# Side-chain swaps in an antibody against a Rhizophagus ubiquitin-like protein

The binder, an antibody Fv, covers a stretch of strands, helices and loops on a ubiquitin-like domain-containing protein from Rhizophagus. This surface mixes hydrophobic side chains with polar and charged ones. All structures and binding outcomes here are computed, not measured.

Target sequence: MANISLNCLIVLVGDFNDVQCNAVHQTITISTGQHVSDLENAIRARLELEDVPLSLYQIHPGSVQENKIDSGDPISKYYKGQPDAEFFHVTVYSH

Starting antibody: VH: EVQLQESGPSLVKPSQTLSLTCSVTGVSINYALGNWIRKFPGNKFEYMGYIIIRDITYYNPSLKSRISFTRDTSKNQFYLKLNSVTTEDTATYYCAIGLRSIWGAGTTVTVSS VL: DVVMTQSPVSLPVSLGDQASISCRSSQSLEYKDGEINLHWFLQKPGQSPKLLIYKVSNRYSGVPDRFSGSGSGTDFTFKISRVEAEDLGVYFCFQLGHFPYTFGGGTKLEIK

Here is the predicted structure of the unmutated complex.
Amino acid sequence: MANISLNCLIVLVGDFNDVQCNAVHQTITISTGQHVSDLENAIRARLELEDVPLSLYQIHPGSVQENKIDSGDPISKYYKGQPDAEFFHVTVYSH
Amino acid sequence: EVQLQESGPSLVKPSQTLSLTCSVTGVSINYALGNWIRKFPGNKFEYMGYIIIRDITYYNPSLKSRISFTRDTSKNQFYLKLNSVTTEDTATYYCAIGLRSIWGAGTTVTVSS
Amino acid sequence: DVVMTQSPVSLPVSLGDQASISCRSSQSLEYKDGEINLHWFLQKPGQSPKLLIYKVSNRYSGVPDRFSGSGSGTDFTFKISRVEAEDLGVYFCFQLGHFPYTFGGGTKLEIK
């Protein structure tokens, strides 16, 4: 298990209307031994959102498609170690 | 290797619209922040704003009435328009992507009669 | 807007000297969880800015160990342990804690 930092792109649509401009980029540190639901909770805490359902998608440099991330899955299913810190790794929607 | 190239006019007359293009190779702009920054004479930088997916834009309030960004993911380019320029808009304009660590070389724009 | 006050404006050095550059913000740059988006760049004449240090103290890929950063709250420091000729240029701090993002006024590192 390792601590990794994931750059999350918060796509401001729907219930994100109160999110400030500086919040669109959120870097979350998480253990690969934790679950996607832990990542979702960390994002909600950072954005000061309660009970907002989130949809998370994995992305890569050069990706033209997003891959759905399931809340019940371990982080290690999607990220084996630290991804390239230069780019976004996750897109986040309120739906 | 990720590379950015700014292109556009080097000279623009006052009251006209400045239009610049950032061409990106080595990574898709689709899931990136497309940033514009300018540097005035005297080493003063100003962050102009950024554009993300779904063409959502965030502009420096000092420019909000005059500036617009667009992008074309099929060409892997993003664009700056700055309306009603004055001599005070004379600067070197940079585009940047990633988490603002990858910058173009910059293009110098002079606003003069 | 958050004002970034950078000092000194000019820093004359001899090769091999230690260099220290200060950056102070008009507001705290700390996020709730202690995350701080304060970066350091070098720009040489005719070149694009190059990221050296991100998030206060993290060296960007390929940046030599002689470069370091530290600080918290409103006070930040950038250091070069032994200046080399390739280090000359203008150094800028850059904050991404409060939109619009703002830059320090620059510090020119130059030979005595």

Numbering is sequential along each chain. Antibody residues are marked heavy-chain or light-chain; all others belong to the target. Each variant is made from, and compared with, the best design so far, called the parent.

## Heavy-chain Tyr31Asn

In CDR-H1, heavy-chain Tyr31 lies against Ile59, Val64, Gln65, Glu66 and Thr91. What is the expected effect of asparagine here?

Prediction: Much weaker binding. No reliable bound arrangement emerges, probably because a small amide cannot cover the patch that the ring spans.

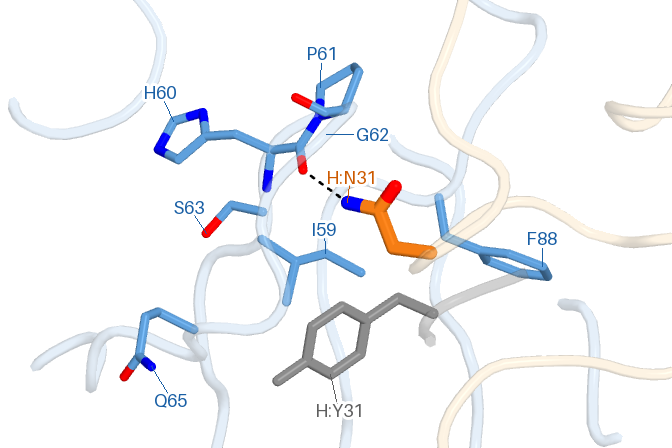
Heavy-chain Tyr31Asn near Ile59, Pro61 and Gln65, with the old side chain gray, the new one orange and target residues blue. In every panel, a dashed line is a polar contact in that particular model; the text goes by what most predictions agree on, which may be fewer bonds.

## Light-chain Tyr101Phe

Light-chain Tyr101, in CDR-L3, grazes Cys21 and Asn22. Should phenylalanine here go into affinity maturation?

Prediction: Optional; binding seems unaffected, and the parent stays. The new ring rests on Asn22, and heavy-chain Tyr31 gains a hydrogen bond to the Val64 backbone. The lost hydroxyl appears dispensable.

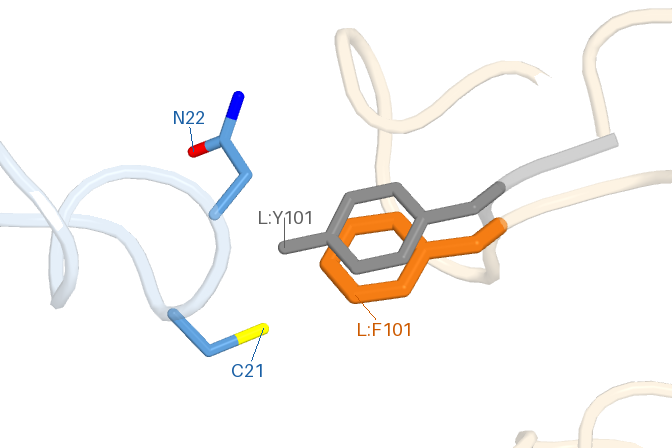
Light-chain Tyr101Phe beside Cys21 and Asn22.

## Heavy-chain Ile52Val

Heavy-chain Ile52, in CDR-H2, brushes Leu9, Ile10 and Val24. Keep or toss a swap to valine?

Prediction: Either, as modelled binding is about the same; the parent stays. Valine brushes only Leu9. Trimming a side chain with such light contacts probably costs little.

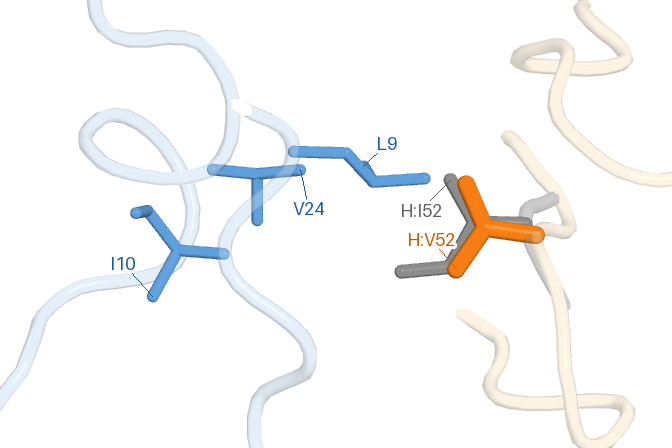
Heavy-chain Ile52Val near Leu9, Ile10 and Val24.

## Heavy-chain Tyr58Asn

Heavy-chain Tyr58, in CDR-H2, sits against Leu12 and Cys21. Is asparagine likely to harm binding?

Prediction: No, it is likely beneficial, and this variant becomes the parent. Asparagine keeps only Cys21, but heavy-chain Ile52 settles onto Val24, light-chain Tyr31 hydrogen-bonds to Asn22, and light-chain Glu35 meets Arg46. Removing the ring may let both chains seat more closely.

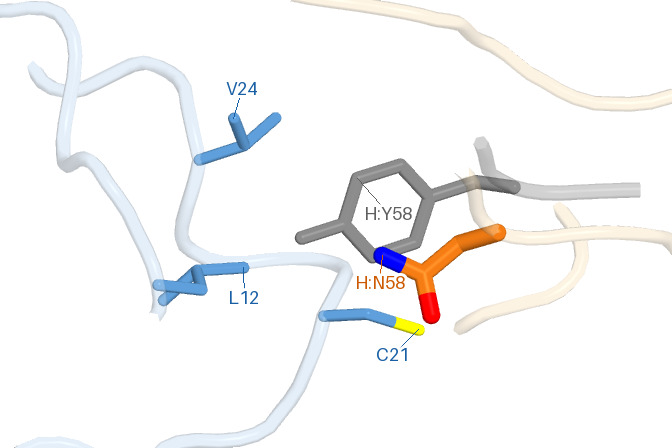
Heavy-chain Tyr58Asn with Leu12, Cys21 and Val24.

## Heavy-chain Leu33Tyr

Heavy-chain Leu33, in CDR-H1, nestles against Val24 and Phe88. How is tyrosine expected to affect binding?

Prediction: It should diminish binding sharply. The complex can no longer be modelled with confidence. This hydrophobic spot probably lacks room for a longer, rigid ring with a polar tip.

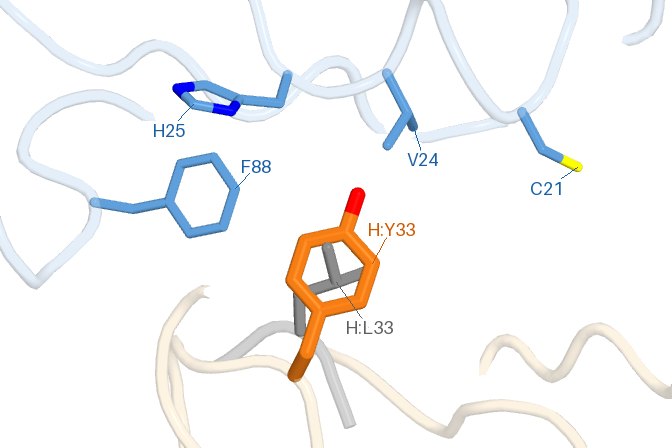
Heavy-chain Leu33Tyr among Val24, His25 and Phe88.

## Heavy-chain Ile53Leu

Heavy-chain Ile53, in CDR-H2, contacts Val11. Does leucine belong in the maturation round?

Prediction: Optional; binding looks unchanged, and the parent stays. Leucine touches Leu9 as well as Val11. CDR-H1 gains hydrogen bonds to the backbone of Pro61 and Ser63, while heavy-chain Tyr31 loses its packing with Val64. Either aliphatic shape seems to suit this nonpolar patch.

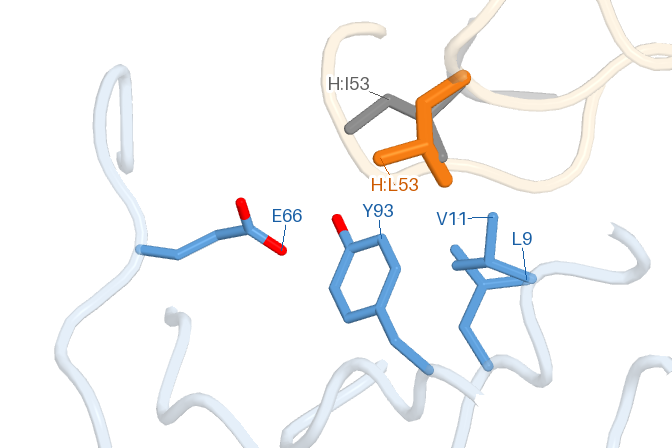
Heavy-chain Ile53Leu near Leu9, Val11 and Tyr93.

## Heavy-chain Tyr50Arg with light-chain Glu35Gly and Leu96Val

Heavy-chain Tyr50, in CDR-H2, hydrogen-bonds to the Cys21 backbone and leans on Cys21 and Val24. Light-chain Glu35 touches Arg46, and light-chain Leu96 skims Asn22. Keep or toss this set?

Prediction: Toss; computed binding is far worse, and the antibody's placement becomes uncertain. Trading a ring for a charge beside Val24 is a plausible cause, but the swaps cannot be judged separately.

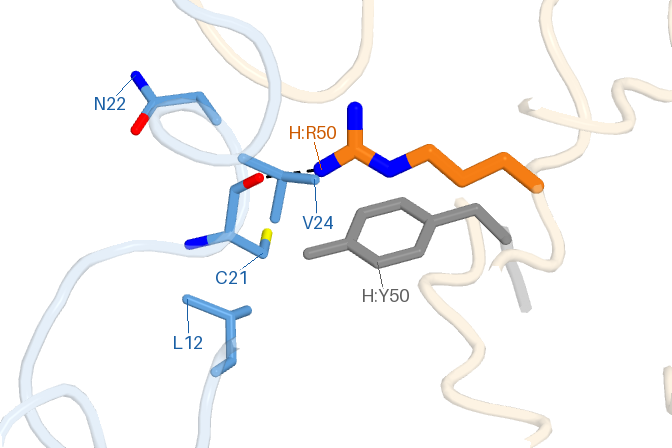
Heavy-chain Tyr50Arg beside Cys21, Asn22 and Val24.

## Heavy-chain Leu99Phe with light-chain Tyr31Asp and Asp33Asn

Heavy-chain Leu99, in CDR-H3, fits against Asn7, His25 and Phe88. In CDR-L1, light-chain Tyr31 hydrogen-bonds to Asn22 and Gln26 and touches Arg46, which forms a salt bridge with light-chain Asp33. Are these swaps likely to be harmful?

Prediction: Yes, likely very harmful. No dependable model of the complex results. Crowding near Phe88, removal of the tyrosine and neutralizing the salt-bridge partner could each contribute.

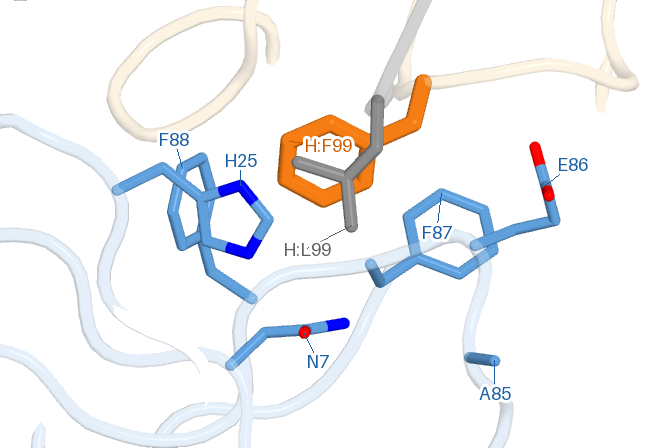
Heavy-chain Leu99Phe among Asn7, His25 and Phe88.

## Heavy-chain Ser101His

Heavy-chain Ser101, in CDR-H3, hydrogen-bonds to Glu86. What effect is expected from histidine?

Prediction: Weaker binding. Histidine makes no lasting contact with the target, and heavy-chain Tyr31 slips off Thr91. The short hydroxyl seems placed to meet Glu86 in a way the bulkier ring cannot copy.

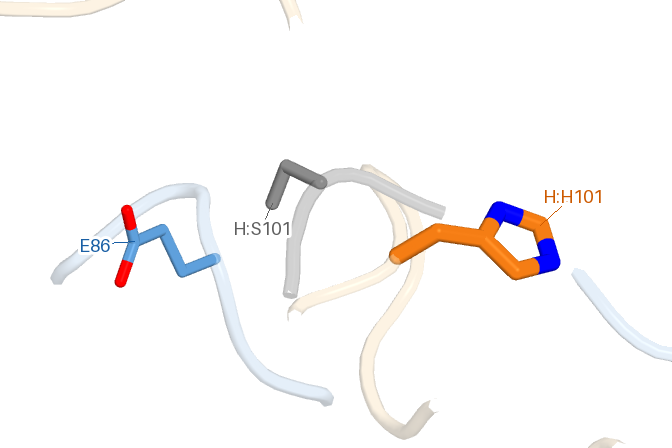
Heavy-chain Ser101His near Glu86.

## Heavy-chain Ser28Tyr

Heavy-chain Ser28, in CDR-H1, touches Gly62. Should tyrosine go into affinity maturation?

Prediction: Yes; it seems to boost binding, and this variant becomes the parent. Tyrosine lies along Gly62, Ser63 and Val64, and its backbone hydrogen-bonds to that of Pro61. Broader coverage of this loop apparently outweighs the contacts lost between heavy-chain Tyr31 and Ser63, and between Arg46 and light-chain Tyr31 and Glu35.

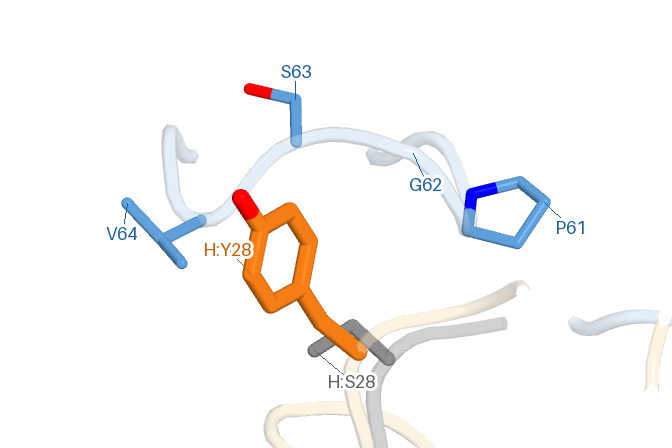
Heavy-chain Ser28Tyr along Pro61, Gly62, Ser63 and Val64.

## Heavy-chain Ser101Pro

Heavy-chain Ser101 still hydrogen-bonds to Glu86 in this parent. Keep or toss proline?

Prediction: Toss; modelled binding worsens greatly, with no trustworthy bound structure. Proline has no hydrogen-bond donor for Glu86 and also restricts the backbone, which may explain why it is more disruptive than histidine.

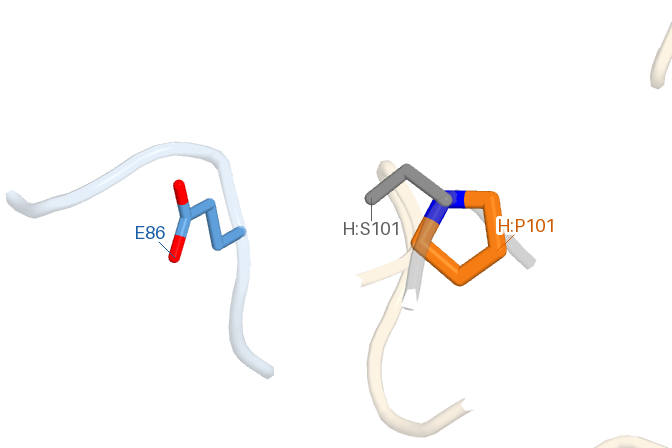
Heavy-chain Ser101Pro near Glu86.

## Heavy-chain Gly34Trp with light-chain Tyr60Ala and Gly97Leu

Heavy-chain Gly34 makes no persistent target contact. Light-chain Tyr60, in CDR-L2, hydrogen-bonds to Glu86, and the backbone of light-chain Gly97, in CDR-L3, bonds to Asn22. Is this combination likely to hurt binding?

Prediction: Yes, likely severely. Leucine preserves the Asn22 bond, but neither alanine nor tryptophan engages the target. CDR-H1 loses its backbone bond to Pro61 and contacts with Val64 and Val24. The missing Glu86 bond and added bulk in CDR-H1 are both suspects.

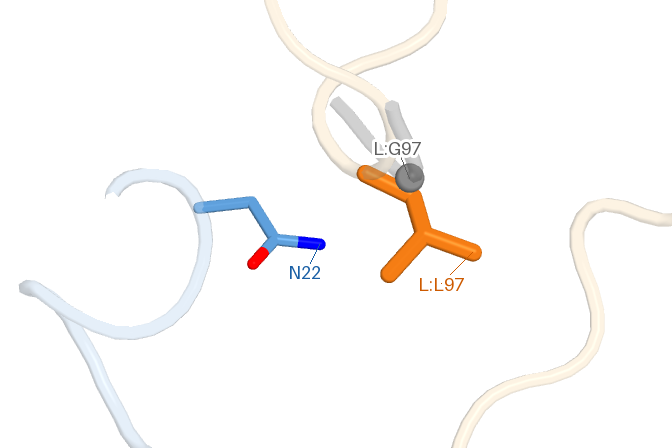
Light-chain Gly97Leu beside Asn22.

## Heavy-chain Tyr31Lys

Heavy-chain Tyr31 now contacts Ile59, Val64, Glu66 and Thr91 and hydrogen-bonds to the Val64 backbone. What is lysine expected to do?

Prediction: Diminish binding. Lysine reaches Ile59 and Glu66 but gives up Val64 and Thr91, and forms no salt bridge. As with asparagine, the ring's broad face seems to be missed, though lysine's long hydrocarbon stem may partly stand in.

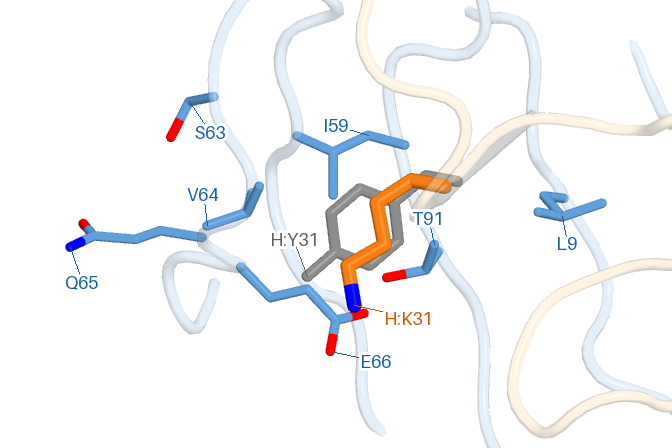
Heavy-chain Tyr31Lys among Ile59, Val64, Glu66 and Thr91.

## Heavy-chain Tyr50Val with light-chain Tyr31His and Tyr101His

Heavy-chain Tyr50 covers Cys21 and Val24 and bonds to the Cys21 backbone. Light-chain Tyr101 rests on Asn22, which light-chain Tyr31 only grazes in this parent. Should the set go into affinity maturation?

Prediction: No; it seems to undermine binding badly. None of the new side chains holds on to the target, and nearby heavy-chain contacts with Leu9, Val11 and Val24 are lost. Stripping tyrosines from around Cys21 and Asn22 probably leaves that helix poorly covered, though no single swap can be blamed.

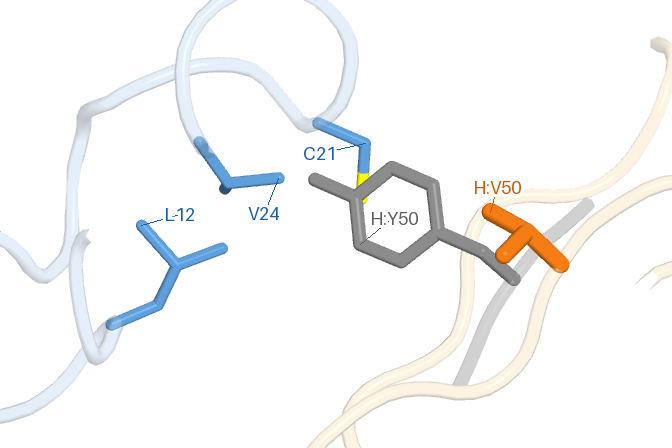
Heavy-chain Tyr50Val near Leu12, Cys21 and Val24.

## Light-chain Phe99Glu

Light-chain Phe99, in CDR-L3, lies against Cys21. Keep or toss glutamate?

Prediction: Toss; computed binding worsens. Glutamate still touches Cys21 and adds a hydrogen bond to the Asn22 backbone, yet the heavy chain loses contacts with Val24 and Val13. A carboxylate is probably a poorer partner than a ring for the largely nonpolar cysteine.

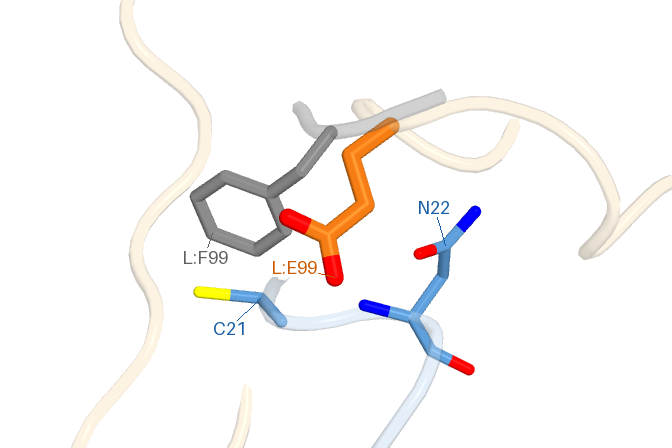
Light-chain Phe99Glu beside Cys21 and Asn22.

## Light-chain Lys55Gln

Light-chain Lys55, in CDR-L2, now only skims Thr27. Is glutamine likely to be harmful?

Prediction: Yes, likely harmful. Glutamine skims Thr27 too. Heavy-chain Arg100 gains hydrogen bonds with Ala85 and Glu86, while heavy-chain Leu33 and Ile52 leave Val24. The local contact does not explain the drop, though the loss at Val24 may contribute.

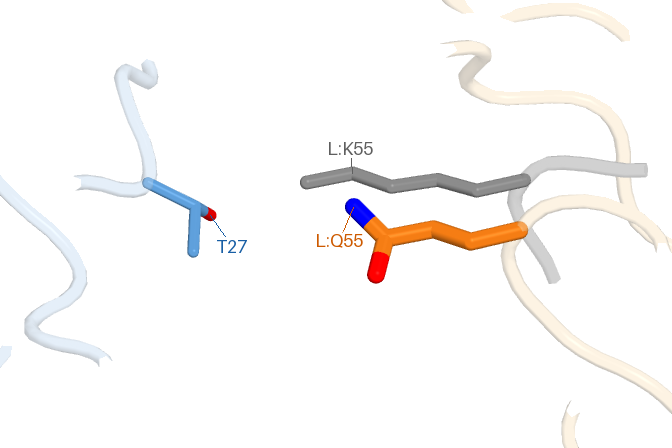
Light-chain Lys55Gln near Thr27.

## Heavy-chain Tyr31Phe with light-chain Lys32Leu and Phe99Trp

Heavy-chain Tyr31 touches Ile59, Val64, Glu66 and Thr91 and bonds to the Val64 backbone. Light-chain Lys32, in CDR-L1, forms a salt bridge with Glu48, and light-chain Phe99 contacts Cys21. What is the expected effect of these swaps?

Prediction: Enhanced binding, and this variant becomes the parent. Phenylalanine spreads over Ile59 and Ser63 through Glu66, leucine touches Glu48, and tryptophan lies on Cys21. Better nonpolar coverage may repay the lost hydrogen bond and salt bridge, but the credit belongs to the set as a whole.

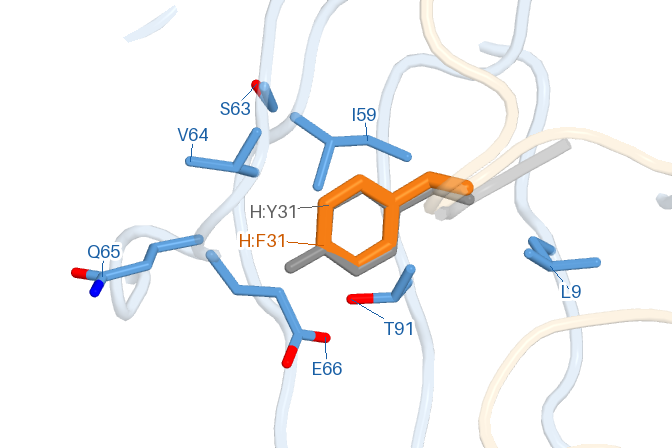
Heavy-chain Tyr31Phe among Ile59, Ser63, Val64, Gln65 and Glu66.

## Light-chain Trp99Asn

Light-chain Trp99 rests on Cys21. Should asparagine go into affinity maturation?

Prediction: No; it seems to undermine binding. Asparagine still touches Cys21, but heavy-chain Tyr50 loses its packing there. Together with the glutamate result, this suggests that the position needs an aromatic face.

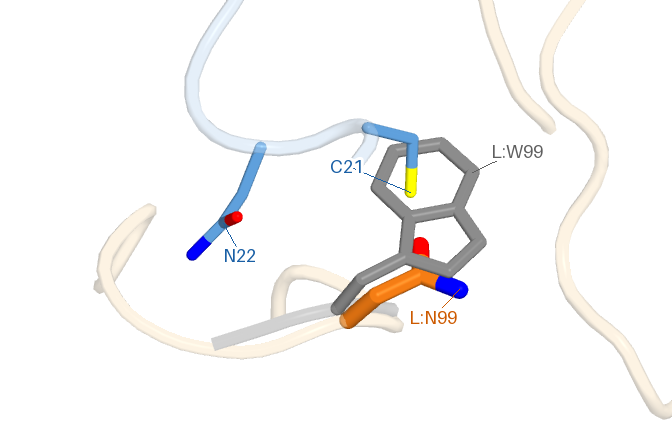
Light-chain Trp99Asn beside Cys21 and Asn22.

## The resulting design

The best design carries heavy-chain Ser28Tyr, Tyr31Phe and Tyr58Asn with light-chain Lys32Leu and Phe99Trp. It is predicted to bind far better than the starting antibody, and its interface is modelled with confidence.

Final antibody: VH: EVQLQESGPSLVKPSQTLSLTCSVTGVYINFALGNWIRKFPGNKFEYMGYIIIRDITNYNPSLKSRISFTRDTSKNQFYLKLNSVTTEDTATYYCAIGLRSIWGAGTTVTVSS VL: DVVMTQSPVSLPVSLGDQASISCRSSQSLEYLDGEINLHWFLQKPGQSPKLLIYKVSNRYSGVPDRFSGSGSGTDFTFKISRVEAEDLGVYFCFQLGHWPYTFGGGTKLEIK

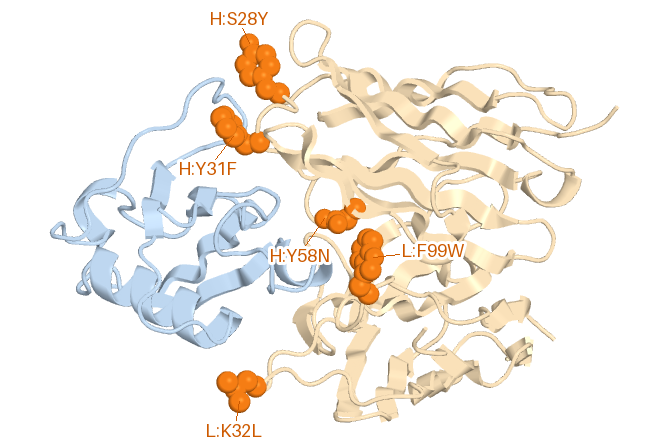
The final complex, with the target pale blue, the antibody pale orange and side chains that differ from the start as orange spheres.

## What this target wants from a binder

The predictions favor aromatic cover in two places. Heavy-chain positions 28 and 31 suit rings that lie over Ile59 and the loop from Pro61 to Glu66. Cys21 suits phenylalanine or tryptophan at light-chain 99. Heavy-chain Tyr50 also looks worth keeping there, although it was only replaced alongside other swaps. Nearby, heavy-chain 58 does better with a small asparagine than with tyrosine.

Around Leu9, Val11, Val24 and Phe88, the models favor aliphatic side chains: leucine at heavy-chain 33, with some latitude at heavy-chain 52 and 53. Glu86 is best met by the small hydroxyl of heavy-chain Ser101, and lysine is preferred to glutamine at light-chain 55. Heavy-chain Leu99, light-chain Tyr60 at Glu86 and the light-chain Asp33 salt bridge to Arg46 all persist, but none was tested alone. The salt bridge to Glu48 appears expendable, at least with its accompanying swaps.

The predictions argue against polar or charged replacements for the rings at heavy-chain 31 and light-chain 99, against tyrosine at heavy-chain 33, and against histidine or proline at heavy-chain 101.